# Antibody replacements against a Clostridium perfringens putative acyl carrier protein

The target is a putative acyl carrier protein from Clostridium perfringens: MNSDIMKRVINILSNNERFKSSEVNYDLNLIKDLGFDSLDIMKFIVELEDEFNIMFEPEELEYENIINIKNLCDLINSKII

The starting Fv, numbered sequentially along its heavy (HC) and light (LC) chains: VH: QVQLVQSGAEVKKPGSSVKVSCKASGGKYALLAVSWVRQAPGQGLEWMGWILRIFGVINYAQKFQGRVIITADESSNTAYMELNSLKSEDTAVYYCAKPPLTGRMRLRELLLSGMEIWGQGTMVTVSS VL: DIVLTQTPLSLPVSLGDQASISCRSSQSLLDSNGITSLHWYLQKPGQSPKLLIYKVSNRASGVPDRFSGSGSGTDFTLKISRVEAEDLGVYFCSQTGIDPPGTFGAGTKLELK

Modelled complex:
């Protein structure tokens, strides 16, 4: 796990008007813990593509890959490398 | 090139509902992003909403919030728009439209693209 | 919602004329990534709209080079250098949004004098 990736992801989450960054951890679930609806998730993904200069494939945006912060950071890491 | 084929014209009574289909030719992601636009006779274009099939992300124009339901069925490669509680002012041609899938692009680019591919339109007439 | 105001609403021309259509947005369409998602469509009678220009100035596939788009911020223009009979119809500007969804201008009818 690249700690720089996790820090940058958390920074993006902290800018979300529905989210405060004080309790983010690797086991965080965007829906269950943060109450994101599907539009919130899409806006977040858009911001991640911009931040990391990457393009997600549609199959990579399956629910299990993106709702958990650890899995999302692992996915981002695989796209950079 | 992807084609969008819509269901046929419908005549409806006030208070009823209509469900328009939009079937895409092409692969699993041909309907990745679909917008619905309507046009009353002699009038301009009016954006109703869009769906991105990833997690079923849907966003409705405020005017239609609460009356419109946009869905998609992956197995049939078909998008749907349902408009409830029809009134005479809902008489219009209803279009589905999508951005081009020209190579890989970021979601921002996809979602902000112009609508290059349009269905043929579905006339819905609401009269008593 | 972002309001797009088109002028004129009707534009009578002779074939061979230059035509110019204005689209003004109620707020800047320049996003934080330096991109402006302002598009132009032509709709001929009985047909679906056809994309002409995307992102201010890019011609869509198959669109003749007599069509050009320009502008920035809130003010945008579509120009036709030499109007041909096939160019007659209603022109719409549009801005695309993620949340809320996009909007259209009211349209400009390009018609013969």

All structures are predicted, and each effect reflects a computed interface score rather than a measurement.

## 1. HC 111

Tyrosine in place of HC Leu111 is far inferior to the starting design by the score. The leucine, in CDR-H3, packs against target Met42, whereas the mutant has no reliable pose. The larger ring may not fit there.

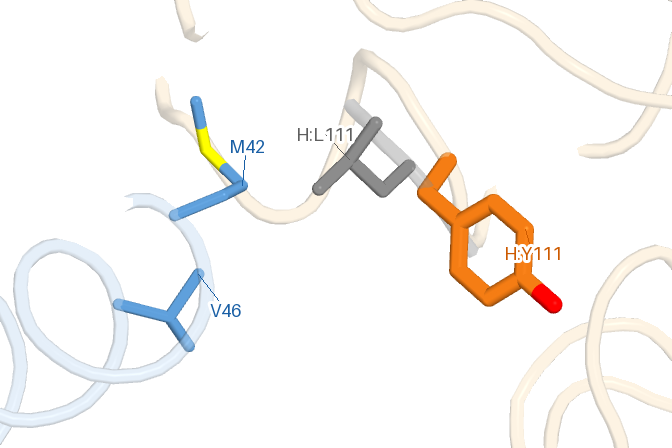
Tyrosine in place of HC Leu111, laid onto the earlier pose by target Met42 and Val46, with the old side chain gray, the new orange and the target blue. Dashes in these pictures mark polar contacts in a single prediction; a bond that most other predictions lack is treated as absent in the text.

## 2. HC 52 and 57

Glutamate in place of HC Leu52, with serine in place of HC Val57, gives an inferior score. In CDR-H2, Leu52 grazes target Met42, and Val57 covers Ser38, Leu39 and Met42. Neither polar successor holds a contact, and the pose shifts, suggesting that this patch prefers nonpolar partners.

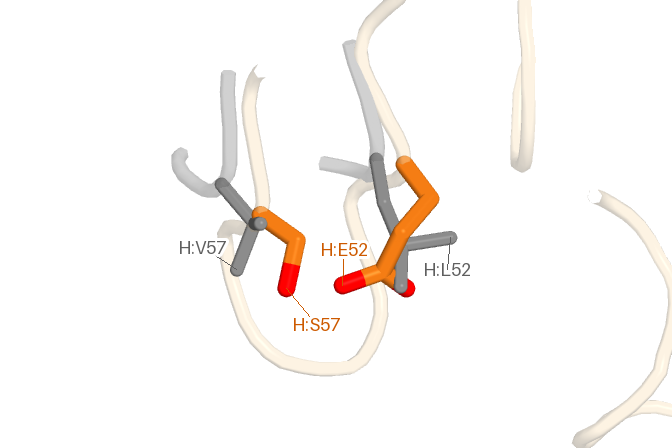
Glutamate in place of HC Leu52 and serine in place of HC Val57, with the old binder laid onto the new pose.

## 3. HC 111

With asparagine in place of HC Leu111, the score is far inferior. Packing on target Met42 again gives way to an uncertain pose. Asparagine is close to leucine in size, so hydrophobic character probably matters as well as fit.

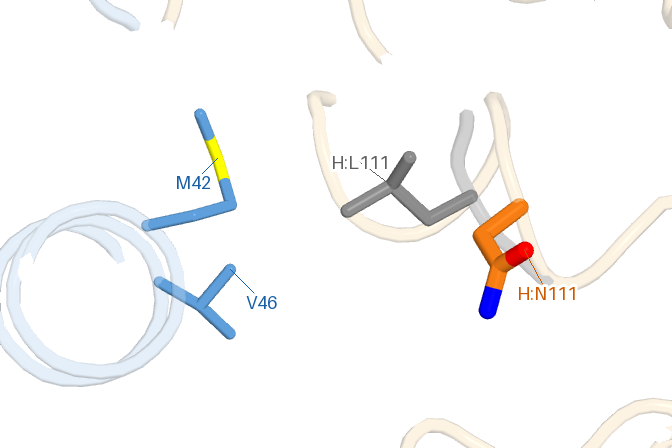
Asparagine in place of HC Leu111, laid onto the earlier pose by target Met42 and Val46.

## 4. HC 106

Lysine in place of HC Arg106 is superior by the score, and this mutant becomes the working design. Lysine keeps the packing on target Glu49 and Asn53 and the hydrogen bond to Asn53, while exchanging a salt bridge to Asp50 for contact with Met55. Its slimmer tip may fit better where helix meets loop.

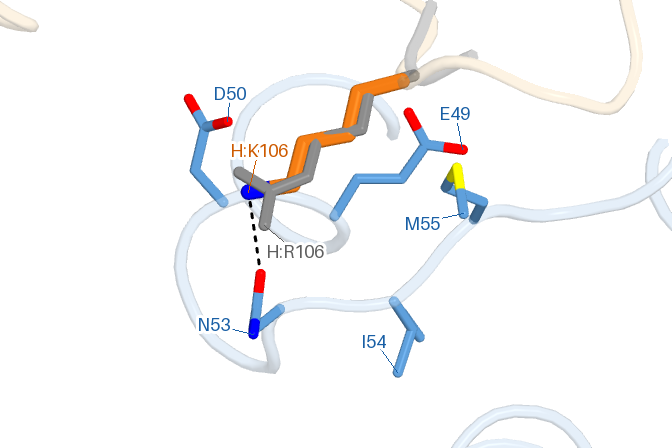
Lysine in place of HC Arg106, near target Glu49, Asp50, Asn53 and Met55.

## 5. HC 32 and 106

Glycine in place of HC Leu32, plus leucine in place of HC Lys106, scores as far inferior. No dependable pose emerges. Glycine lacks a side chain to rest on target Pro58, and leucine cannot supply lysine's charge or hydrogen bond to Asn53. Either loss could be responsible.

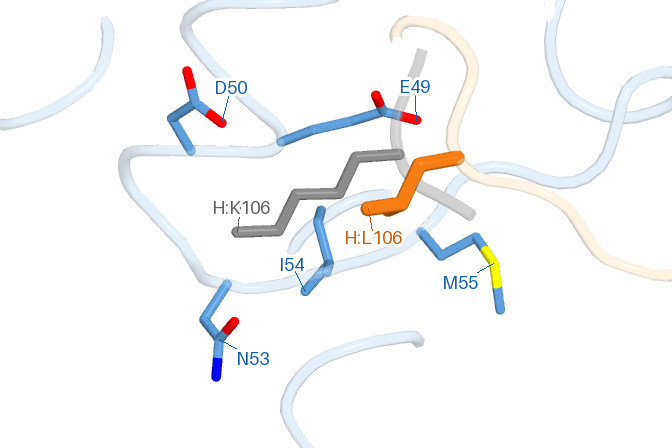
Leucine in place of HC Lys106, near target Glu49, Asn53 and Met55.

## 6. HC 101 and LC 30

Tyrosine in place of HC Leu101 and valine in place of LC Leu30 make a superior mutant by the score, and both enter the working design. Neither leucine has a steady target contact. The tyrosine brushes target Pro58, the valine stays clear, and LC Asp99 stops packing on target Leu39. These small changes do not explain the gain.

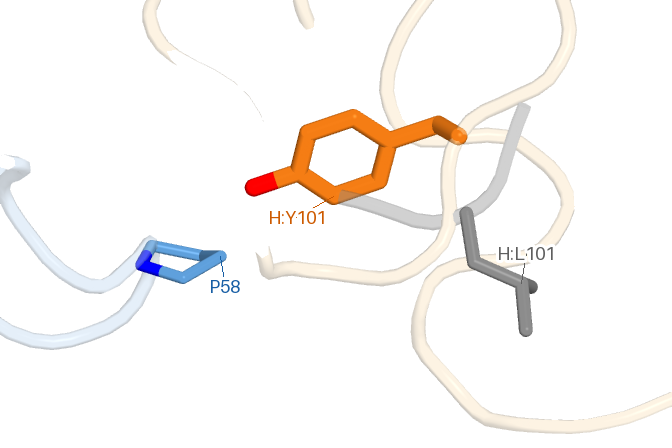
Tyrosine in place of HC Leu101, near target Pro58.

## 7. HC 101

The score for proline in place of HC Tyr101 is inferior. The light touch on target Pro58 disappears, and HC Lys28 and Tyr29 move their polar bonds from target Glu59 to Glu62. Proline's constrained backbone may reshape CDR-H3, or the aromatic ring may be missed.

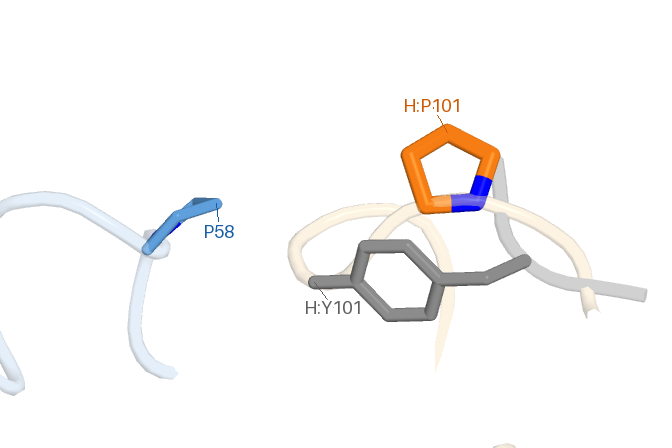
Proline in place of HC Tyr101, near target Pro58.

## 8. HC 28 and 105

Arginine in place of HC Lys28, together with asparagine in place of HC Met105, is far inferior by the score. Position 28 keeps its salt bridge to target Glu59, and position 105 still only skims target Met55. The contacts leave the drop unexplained.

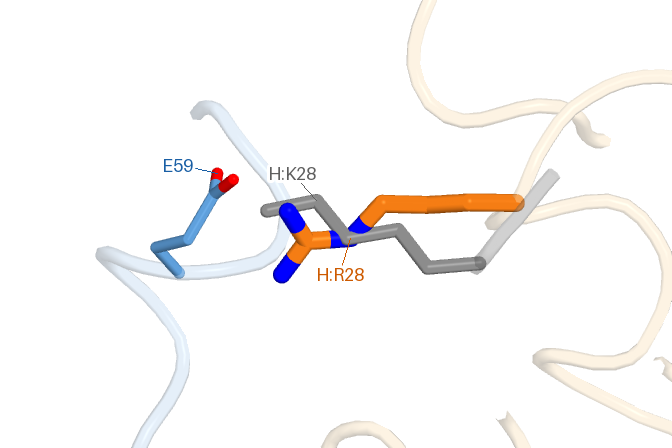
Arginine in place of HC Lys28, near target Glu59.

## 9. HC 57

Leucine in place of HC Val57 leaves the score about level, so valine stays. In the working design, valine only grazes target Ser38, while leucine lies against Ser38, Leu39 and Met42. The site appears to accept either aliphatic residue without rewarding the extra contact.

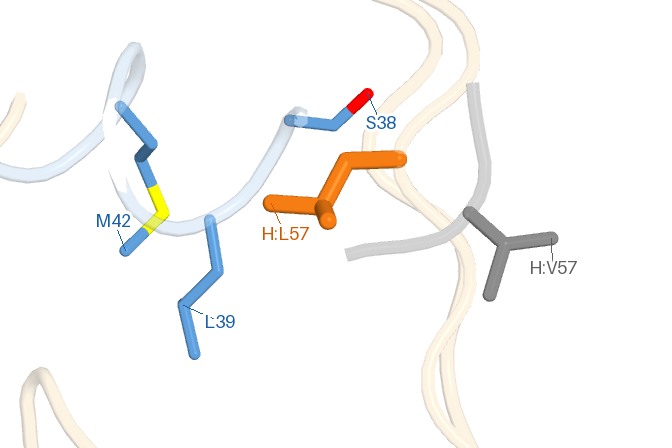
Leucine in place of HC Val57, near target Ser38, Leu39 and Met42.

## 10. HC 29 and 58

Histidine in place of HC Tyr29, with valine in place of HC Ile58, scores comparably and is not adopted. Like tyrosine, histidine offers a polar ring that rests on target Pro58 and hydrogen-bonds to Glu59. Valine gives up only a marginal touch on target Leu39.

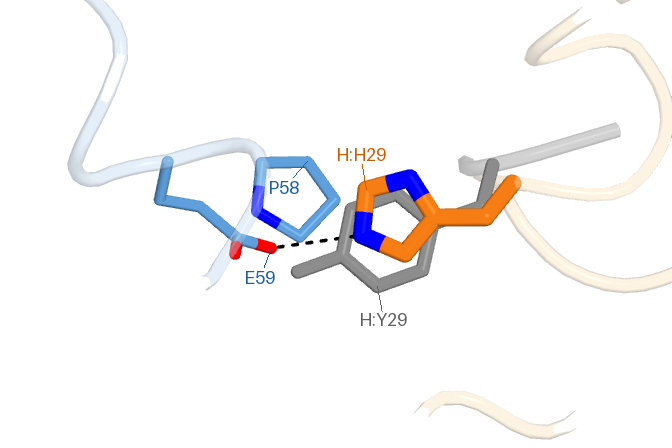
Histidine in place of HC Tyr29, near target Pro58 and Glu59.

## 11. HC 29 and 105

By the score, leucine in place of HC Tyr29 with tryptophan in place of HC Met105 is far inferior. Leucine loses both target Pro58 and Glu59, and the neighboring HC Lys28 salt bridge breaks too. The missing polar ring is a plausible cause, but the bulky tryptophan, still only skimming target Met55, may contribute.

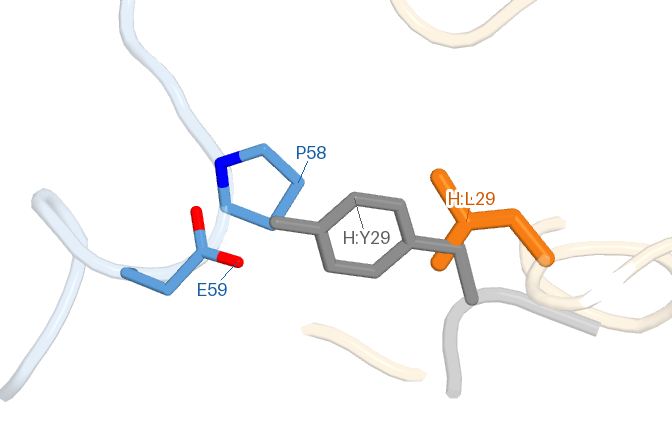
Leucine in place of HC Tyr29, near target Pro58 and Glu59.

## 12. HC 105 and 107

Valine in place of HC Met105 and isoleucine in place of HC Leu107 yield an inferior score. Valine remains marginal at target Met55. Isoleucine keeps target Val46 and the backbone hydrogen bond to Glu49, but trades Ile45 for packing on Met42 and Glu49. Either beta-branched residue might strain CDR-H3, despite new salt bridges nearby.

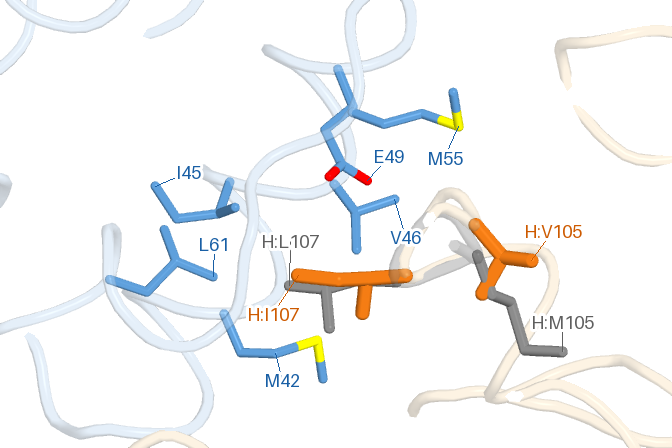
Valine in place of HC Met105 and isoleucine in place of HC Leu107, near target Ile45, Val46, Glu49 and Met55.

## 13. HC 107

Phenylalanine in place of HC Leu107 proves far inferior by the score. The backbone bond to target Glu49 survives, but the ring lies against Glu49 and Leu61 instead of Ile45 and Val46. It seems too large for leucine's seat on the helix.

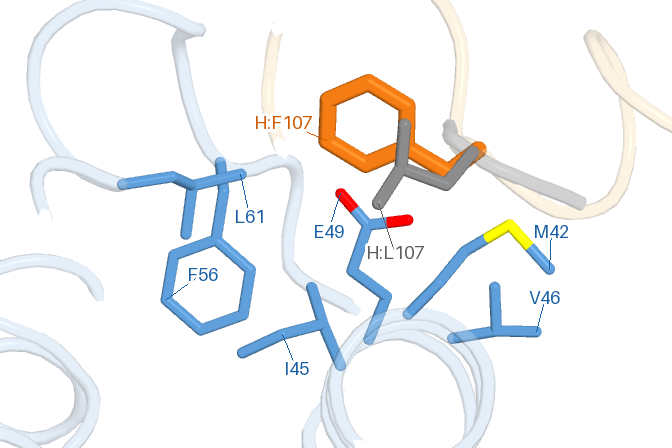
Phenylalanine in place of HC Leu107, near target Ile45, Val46, Glu49 and Leu61.

## 14. HC 28 and 57

Arginine in place of HC Lys28, paired with leucine in place of HC Val57, scores about even, and the working design stands. Arginine now only grazes target Glu59, while leucine covers Ser38 and Leu39. Since the leucine alone is neutral, arginine looks tolerated, pointing to HC Asn105 as the likelier problem in mutant 8.

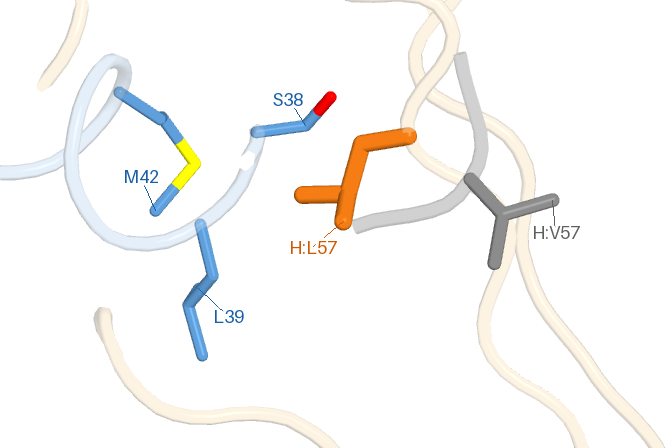
Leucine in place of HC Val57, near target Ser38, Leu39 and Met42.

## 15. HC 58 and 108

A mutant with alanine in place of HC Ile58 and leucine in place of HC Arg108 is inferior by the score. Alanine loses a faint contact with target Leu39. Leucine still packs on target Val46 but cannot form arginine's salt bridge to Asp50, and HC Lys28 loses its bridge to Glu59. Lost charge pairing is a likely cause, though neither replacement is tested alone.

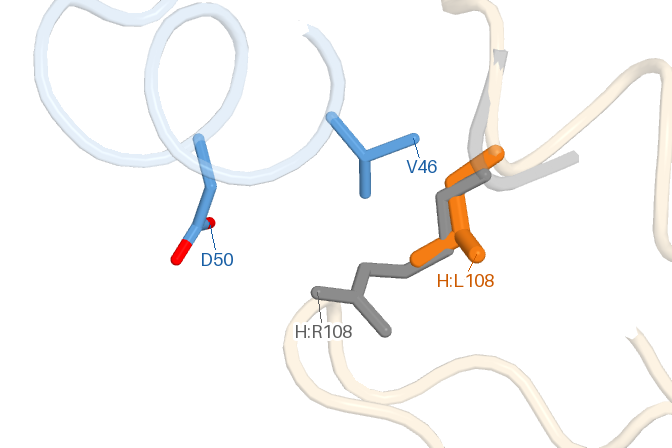
Leucine in place of HC Arg108, near target Val46 and Asp50.

## 16. HC 54 and 55

Valine in place of HC Ile54, with leucine in place of HC Phe55, is superior by the score, and both are kept. Valine holds target Leu61 and adds Pro58. Phenylalanine packs on target Ile41, Leu61, Tyr63 and Ile66, whereas leucine packs on Met42 and Leu61 and gains a backbone hydrogen bond to Tyr63. Together, the smaller side chains may let CDR-H2 settle closer.

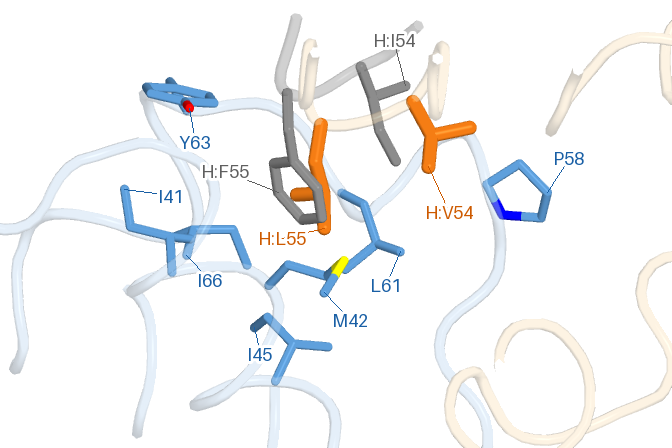
Valine in place of HC Ile54 and leucine in place of HC Phe55, near target Met42, Pro58, Leu61 and Tyr63.

## The resulting design

Mutant 16 is the best overall, far superior to the start by the score, with a confidently predicted interface. It carries HC Val54, Leu55, Tyr101 and Lys106, and LC Val30.

Its sequence: VH: QVQLVQSGAEVKKPGSSVKVSCKASGGKYALLAVSWVRQAPGQGLEWMGWILRVLGVINYAQKFQGRVIITADESSNTAYMELNSLKSEDTAVYYCAKPPYTGRMKLRELLLSGMEIWGQGTMVTVSS VL: DIVLTQTPLSLPVSLGDQASISCRSSQSLVDSNGITSLHWYLQKPGQSPKLLIYKVSNRASGVPDRFSGSGSGTDFTLKISRVEAEDLGVYFCSQTGIDPPGTFGAGTKLELK

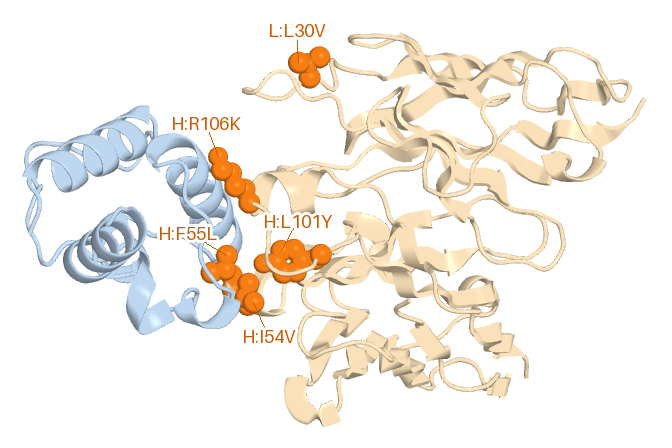
The final complex, with the target pale blue, the binder pale orange and the replaced side chains as orange spheres.

## What the target wants

The predictions favor medium-sized aliphatic side chains over the target's hydrophobic core of contacts: HC Leu111 on Met42, HC Leu107 on Ile45 and Val46, HC Val54 and Leu55 by Leu61, and valine or leucine at HC 57 by Leu39. HC Trp50 and Leu52 add cover on Met42.

Around this patch, they favor charged and polar partners. These are lysine at HC 106 for target Asn53, arginine at HC 108 for Asp50, a basic residue at HC 28 for Glu59, and tyrosine or histidine at HC 29 for Pro58 and Glu59. LC Asn33 and Asp99 meet target Asp50 and Lys43 respectively, though neither is varied.

The predictions disfavor tyrosine or asparagine at HC 111, phenylalanine at HC 107, proline at HC 101 and the polar pair at HC 52 and 57. HC Met105 is safest left alone despite its slight contact: every mutant replacing it is inferior, although each also carries another replacement.